A tyrosine in a loop of the target, followed directly by a lysine and an arginine, offers a binder an aromatic ring right beside a patch of positive charge. It belongs to the protein listed as "Flagellin, PadR, transcription factor, DNA.8A", of which this sequence may be one domain: MRKDIPLHQYPKDVQIATHMIGLNYKRPYIRHGRRYYKPYRNYFCSALSGPDYETLRKMEKKGYVVSGKPGEKGIYFWMTREGLDWLGEKIRIRIHDPRD

The starting design is a helical minibinder of 82 residues: NEARYEFEMIKEQVRKDLKENEGIDIDDDGLPDPMQDHLGEIFDIFQEALEEGEDREIVRSLAYSDIKEAYPLFEYLKEQNQ

In silico complex, binder last:
Amino acid sequence: MRKDIPLHQYPKDVQIATHMIGLNYKRPYIRHGRRYYKPYRNYFCSALSGPDYETLRKMEKKGYVVSGKPGEKGIYFWMTREGLDWLGEKIRIRIHDPRD
Amino acid sequence: NEARYEFEMIKEQVRKDLKENEGIDIDDDGLPDPMQDHLGEIFDIFQEALEEGEDREIVRSLAYSDIKEAYPLFEYLKEQNQ
């Protein structure tokens, strides 16, 4: 959503992934002409059905995210290291490991 | 602090919406320390964006979204560890 990353131009799975790690909100930093980002969050809350859920399940099959057990109010997904590397390649940002 | 007041109003709106739409009751004062720290990080980003002159309506919408997803997280994680 912020100008530095034209998120609306990316496929839906990339848009969800940037949302999961907060790149729709916090800007990456630049060092020696290269973009870097350290996630402050790594999660996405989804309903147990619908287009977000279907996209996240496809990403899970590729190894880009993992999920917890379904809860009464929904299910959380979070990015794997492989998913972060895939995302970084798509948006040309080096993504550090999340804090936890 | 004006940013602090605005952020607290957004949190209140999120809590109201979560209760009304999802049936989720959030006790903001009873949140675990890691959740308090996480909400603090979201606030820092909110404050920084406003200080940099970002569109206030956009920044508010993004903060709303982040808070809405953050509040249920710790209860969900407790359920996963049982």
């Amino acid at each position: 959503m912020r100008k530095d990353i034209p998120l609306h131009q990316y496929p839906k799975d990339v848009q969800i992934a940037t949302h999961m790690i907060g790149l729709n909100y916090k800007r990456p930093y630049i060092r020696h002409g290269r973009r870097y980002y350290k996630p402050y969050r790594n999660y996405f809350c989804s309903a147990l059905s619908g287009p977000d859920y279907e996209t996240l399940r496809k990403m899970e099959k590729k190894g880009y995210v993992v999920s917890g057990k379904p809860g009464e109010k929904g299910i959380y997904f979070w990015m794997t290291r492989e998913g972060l590397d895939w995302l970084g390649e798509k948006i040309r940002i080096r993504i550090h490991d999340p804090r936890d | 602090n004006e940013a602090r007041y605005e952020f607290e109003m957004i949190k209140e709106q999120v809590r109201k919406d979560l209760k009304e739409n999802e049936g989720i009751d959030i006790d903001d004062d009873g949140l675990p320390d890691p959740m308090q720290d996480h909400l603090g990080e979201i606030f820092d980003i909110f404050q920084e964006a406003l200080e940099e002159g970002e569109d206030r309506e956009i920044v508010r919408s993004l903060a709303y979204s982040d808070i809405k997803e953050a509040y249920p997280l710790f209860e969900y994680l407790k359920e996963q560890n049982q």

That tyrosine is the target's Y25, and the mostly loop-built site also includes H19, Y40, R41, Y43 and Y76. Every structure and verdict here comes from computation, not measurement. Changes are always made to the binder.

What does E41D do, given that E41 in helix 2 forms a salt bridge with the target's R99? It is predicted to stabilize the complex, and the variant becomes the current lead. Aspartate keeps the bridge and also rests against the target's Y40, which may explain the gain, although the binder's Y76 leaves the target's I75.

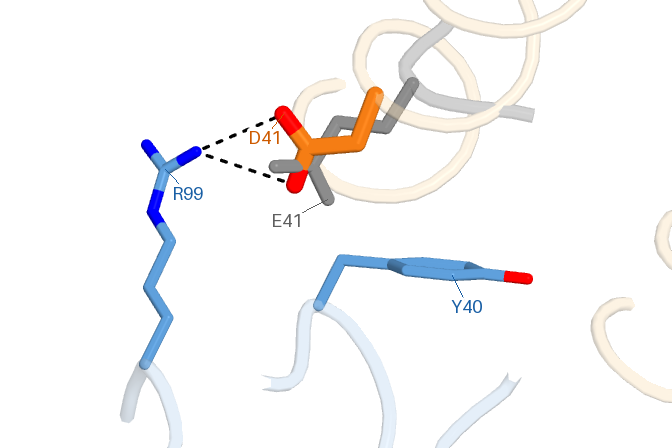
E41D beside the target's Y40 and R99, with the old side chain gray, the new one orange and target residues blue. In every panel, a dashed line is a polar contact in that particular model; the discussion ignores those that don't recur across predictions.

How does D66F/E69I fare in helix 3, where both acids pair with the target's R41, D66 also meets its Y25 and Y40, and E69 hydrogen-bonds to its H19? The variant comes out far behind in the prediction and cannot be placed reliably on the target. Replacing both polar groups with hydrocarbon probably leaves their partners unsatisfied, though neither change can be blamed alone.

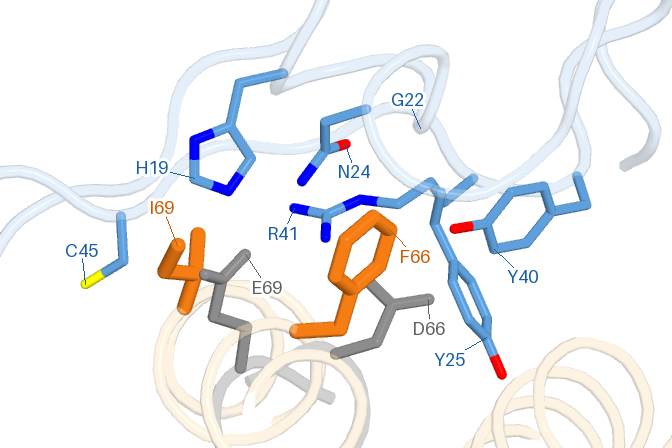
D66F/E69I overlaid on the earlier design's pose, near the target's H19, Y25, Y40 and R41.

What about V59F/D66W, where V59 has no lasting target contact and D66 meets the target's Y25, Y40 and R41? The pair is expected to reduce affinity sharply, and no dependable binding arrangement emerges. Tryptophan may be too bulky beside the two tyrosines, but F59 could also disturb the binder's own fold.

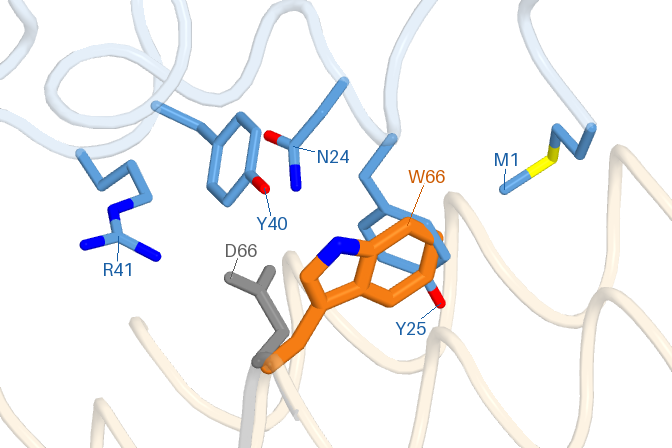
D66W overlaid on the earlier design's pose, near the target's Y25, Y40 and R41.

What follows from E69L/L73M, when E69 engages the target's H19 and R41, and L73 lies against its Y43 and Y76? The changes are predicted to destabilize the complex greatly. M73 keeps the contacts leucine had, whereas L69 gives up H19 and R41 and leans on the target's Y43. The lost hydrogen bond and salt bridge are the likelier cause.

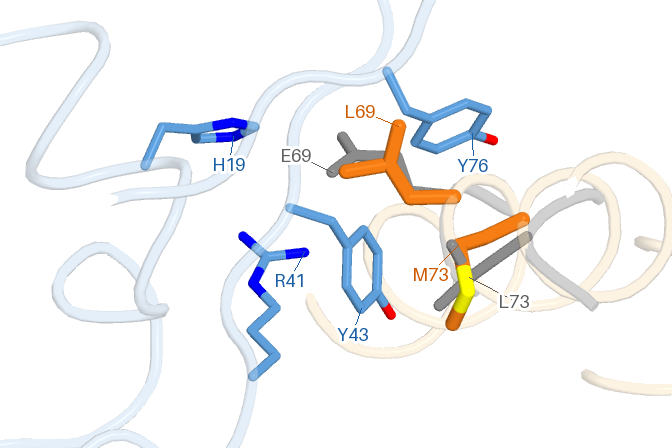
E69L/L73M with the target's H19, R41, Y43 and Y76.

How does S65E/D66N compare, with S65 lacking a regular target partner and D66 touching the target's Y25, Y40 and R41? It comes out ahead in the prediction and joins E41D in the current lead. E65 finds no partner either, while N66 keeps the Y25 contact and the hydrogen bond to Y40 without the salt bridge. The binder's I42 now touches Y40, and its D41 no longer does. Position 66 apparently needs no charge, though either change could supply the gain.

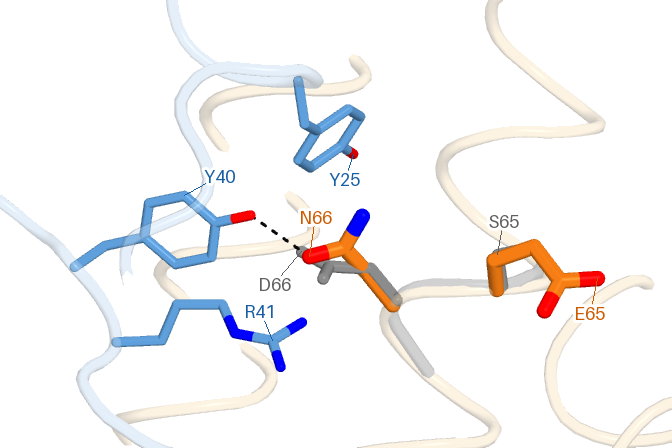
S65E/D66N with the target's Y25, Y40 and R41.

What happens with A49G/L62K, where A49 grazes the target's R2 and L62 rests on its Y25? Expected affinity falls steeply. K62 still reaches Y25, but the binder's I42 loses its backbone hydrogen bond to that tyrosine, and its E22 and I24 release the target's K73. Glycine may loosen helix 2, and lysine may be unwelcome near the target's positive R2.

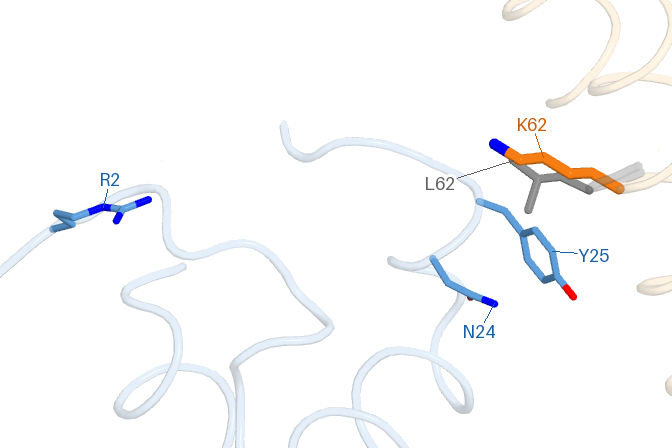
L62K with the target's R2, N24 and Y25.

Where does D37E/E69H land, given that D37 only brushes the target's R99 while E69 bonds with its H19 and R41? It lands far behind in the prediction, with no trustworthy placement from which to read contacts. Histidine cannot offer arginine a negative charge, a plausible cause, although D37E may contribute.

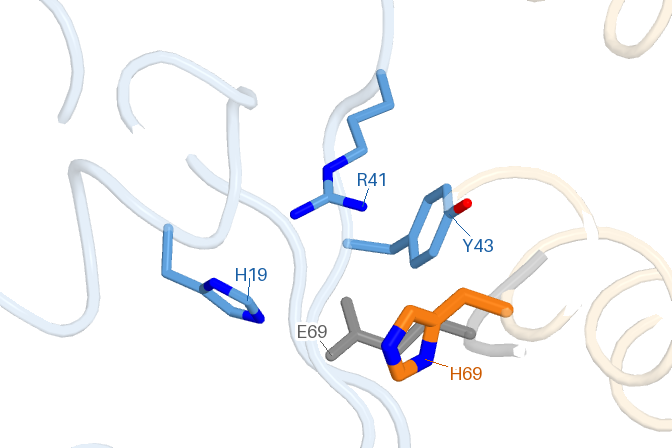
E69H with the target's H19, R41 and Y43.

What does L62N do to the leucine that lies against the target's Y25? This single change is predicted to destabilize the complex severely, leaving the binder's position uncertain. A short polar amide is probably a poor substitute for leucine's nonpolar surface against an aromatic ring.

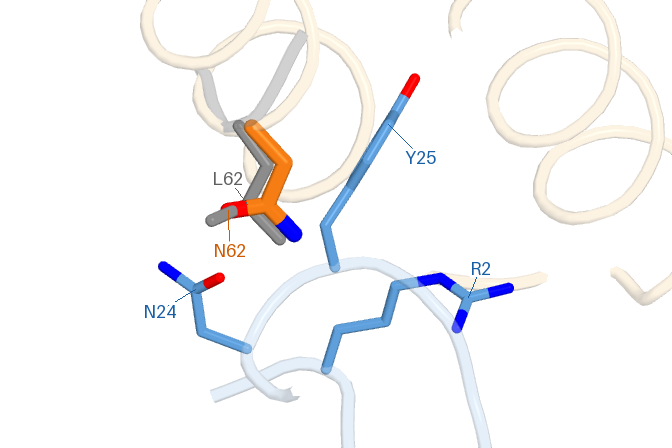
L62N overlaid on the earlier design's pose, near the target's R2, N24 and Y25.

And L62F/E69M, which alters both that leucine on the target's Y25 and the glutamate at its H19 and R41? The variant is expected to reduce affinity greatly. F62 touches the target's M1, Y25 and Y40, and M69 lies against R41 without a salt bridge. The binder shifts, taking its I42 and I45 off Y25. The larger ring may displace helix 2, the missing charge may let the binder slide, or both.

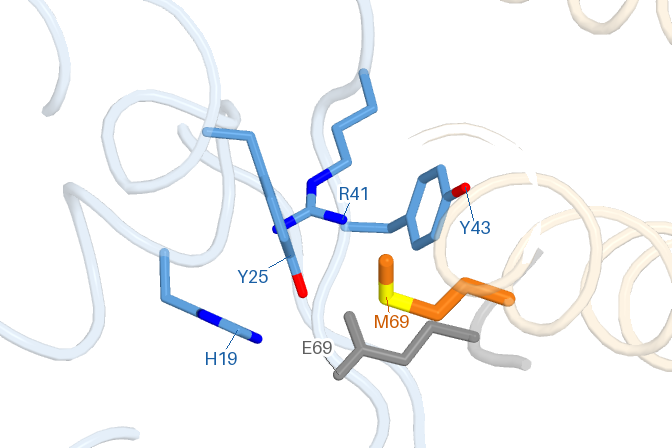
E69M with the target's H19, Y25, R41 and Y43.

What is the effect of Y76M, when the binder's Y76 hydrogen-bonds to the backbone of the target's K69 and sits against G71 and the target's own Y76? The prediction puts it far behind, without a credible bound arrangement. Methionine has neither the hydroxyl nor the flat ring, and either might be needed to hold this end of helix 3 in place.

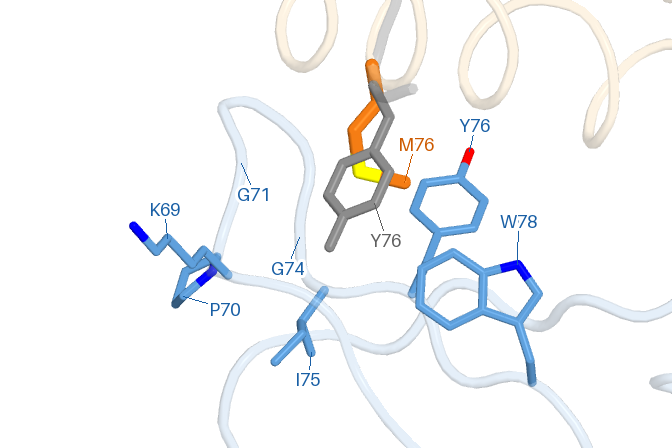
Y76M overlaid on the earlier design's pose, near the target's K69, G71 and Y76.

What comes of R15K/D44S, at positions in helices 1 and 2 with no persistent target contact? Predicted affinity is about the same, and the changes are not kept. Neither new side chain engages the target, which probably explains the indifference, even though the binder's E54 slips off the target's R2.

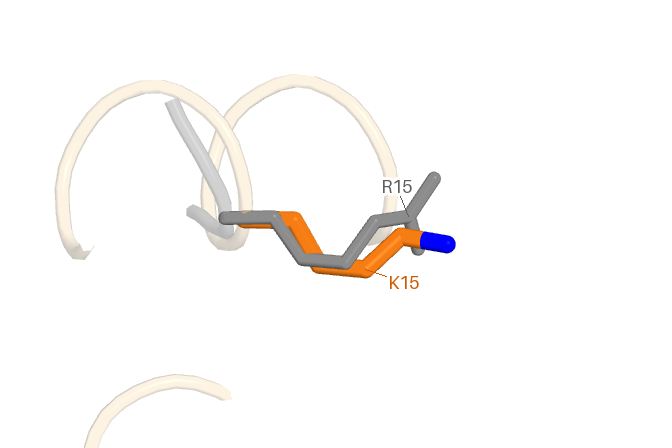
R15K, with no target residue near enough to draw.

How does H38K fare, when H38 nestles among the target's Y40, R41 and Y43, hydrogen-bonding to Y43 and the Y40 backbone? It is predicted to destabilize the complex markedly. Lysine only skims Y40, and both hydrogen bonds disappear. A flexible, positive chain next to R41 seems unable to replace a compact ring that can both donate and accept hydrogen bonds.

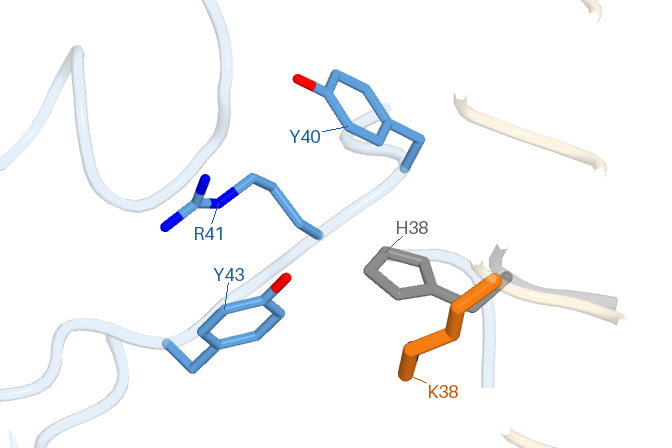
H38K with the target's Y40, R41 and Y43.

What does P72Q bring, at a helix 3 proline in glancing contact with the target's Y76? The change is expected to enhance affinity and is carried into the current lead. Glutamine touches that tyrosine just as lightly. Farther along, the binder's E79 settles against the target's G71 and E72 and hydrogen-bonds to the E72 backbone, while the binder's Q80 leaves the target's K69. Proline distorts helices, so removing it may help by repositioning the helix end.

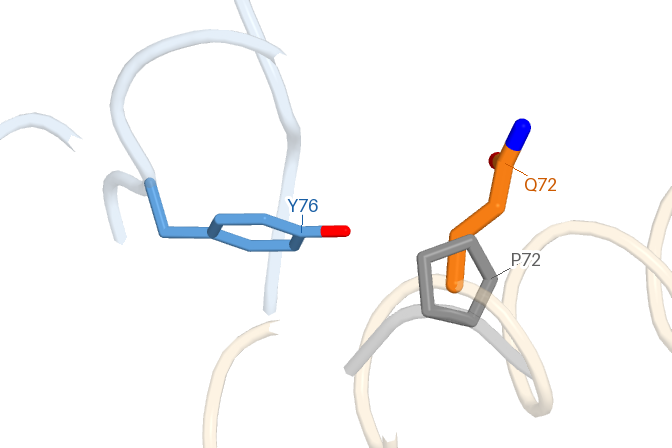
P72Q with the target's Y76.

What about A70S, where the alanine just reaches the target's Y43? The variant comes out about level in the prediction and is not retained. Serine makes the same faint contact, and its hydroxyl appears to add nothing.

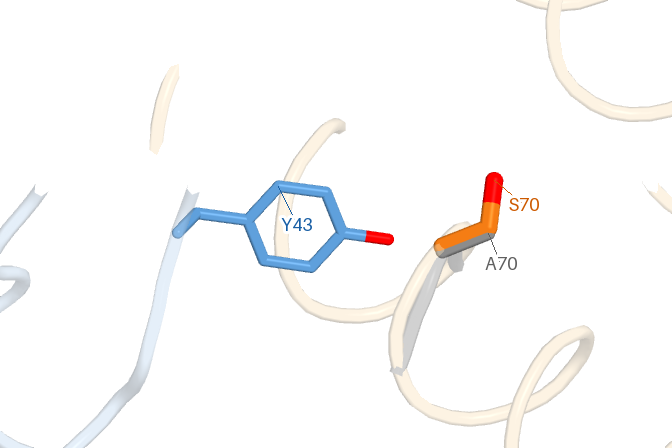
A70S with the target's Y43.

How does E6D/I58E turn out, when neither original residue stays in touch with the target? A large drop in affinity is predicted. E58 grazes the target's M1, and the binder's E22 and I24 lose the target's K73, yet its F46 and Q80 gain contacts. These mixed shifts do not clearly explain the result.

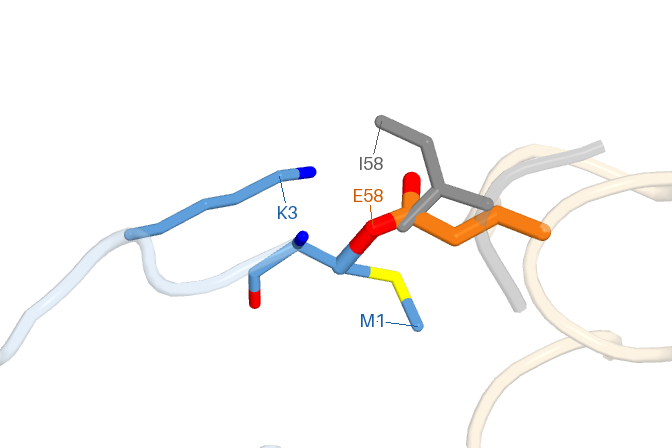
I58E with the target's M1 and K3.

What does E69R do to the glutamate that hydrogen-bonds to the target's H19 and pairs with its R41? It comes out behind in the prediction. R69 loses both bonds and lies against R41, so repulsion between like charges probably adds to the cost. A new hydrogen bond from the binder's N66 to R41 may partly compensate.

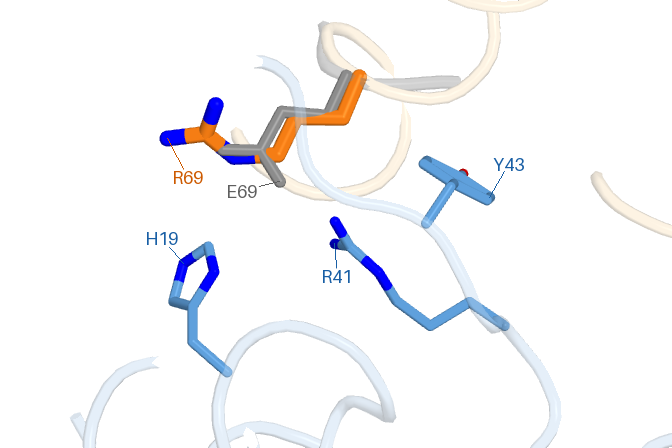
E69R with the target's H19, R41 and Y43.

The best design overall carries E41D/S65E/D66N/P72Q and comes out far ahead of the start in the prediction, with a confidently modelled interface: NEARYEFEMIKEQVRKDLKENEGIDIDDDGLPDPMQDHLGDIFDIFQEALEEGEDREIVRSLAYENIKEAYQLFEYLKEQNQ

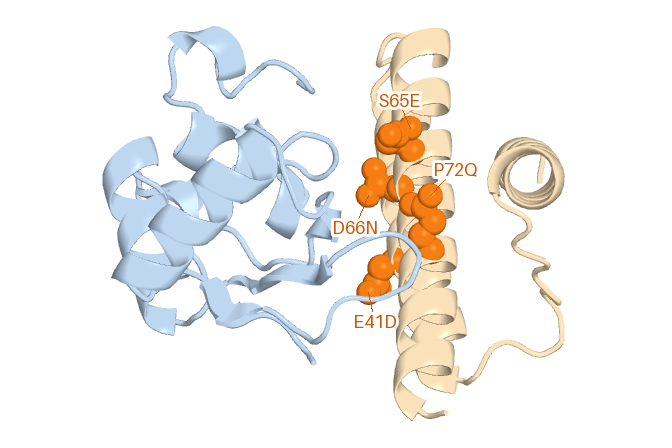
The whole final complex, with the target pale blue, the binder pale orange and side chains that differ from the start as orange spheres.

The predictions favor a binder that covers the target's tyrosines with nonpolar side chains: I42 and I45 against Y25 and Y40, L62 against Y25, and L73 against Y43 and Y76. Around them, they favor histidine at binder position 38 for hydrogen bonds to Y40 and Y43, glutamate at 69 for H19 and R41, and tyrosine at 76 for the target's K69 to G71 loop. The binder's E52 and E54 also pair with the target's R27, though neither is tested.

Smaller adjustments that the predictions favor are aspartate at 41, glutamine instead of proline at 72, and a small polar residue at 66, where asparagine does well in company with E65. They argue against lysine at 38, asparagine at 62, arginine at 69 and methionine at 76. On the less certain evidence of paired changes, they also disfavor large aromatics at 66, lysine or phenylalanine at 62, and histidine or a nonpolar side chain at 69.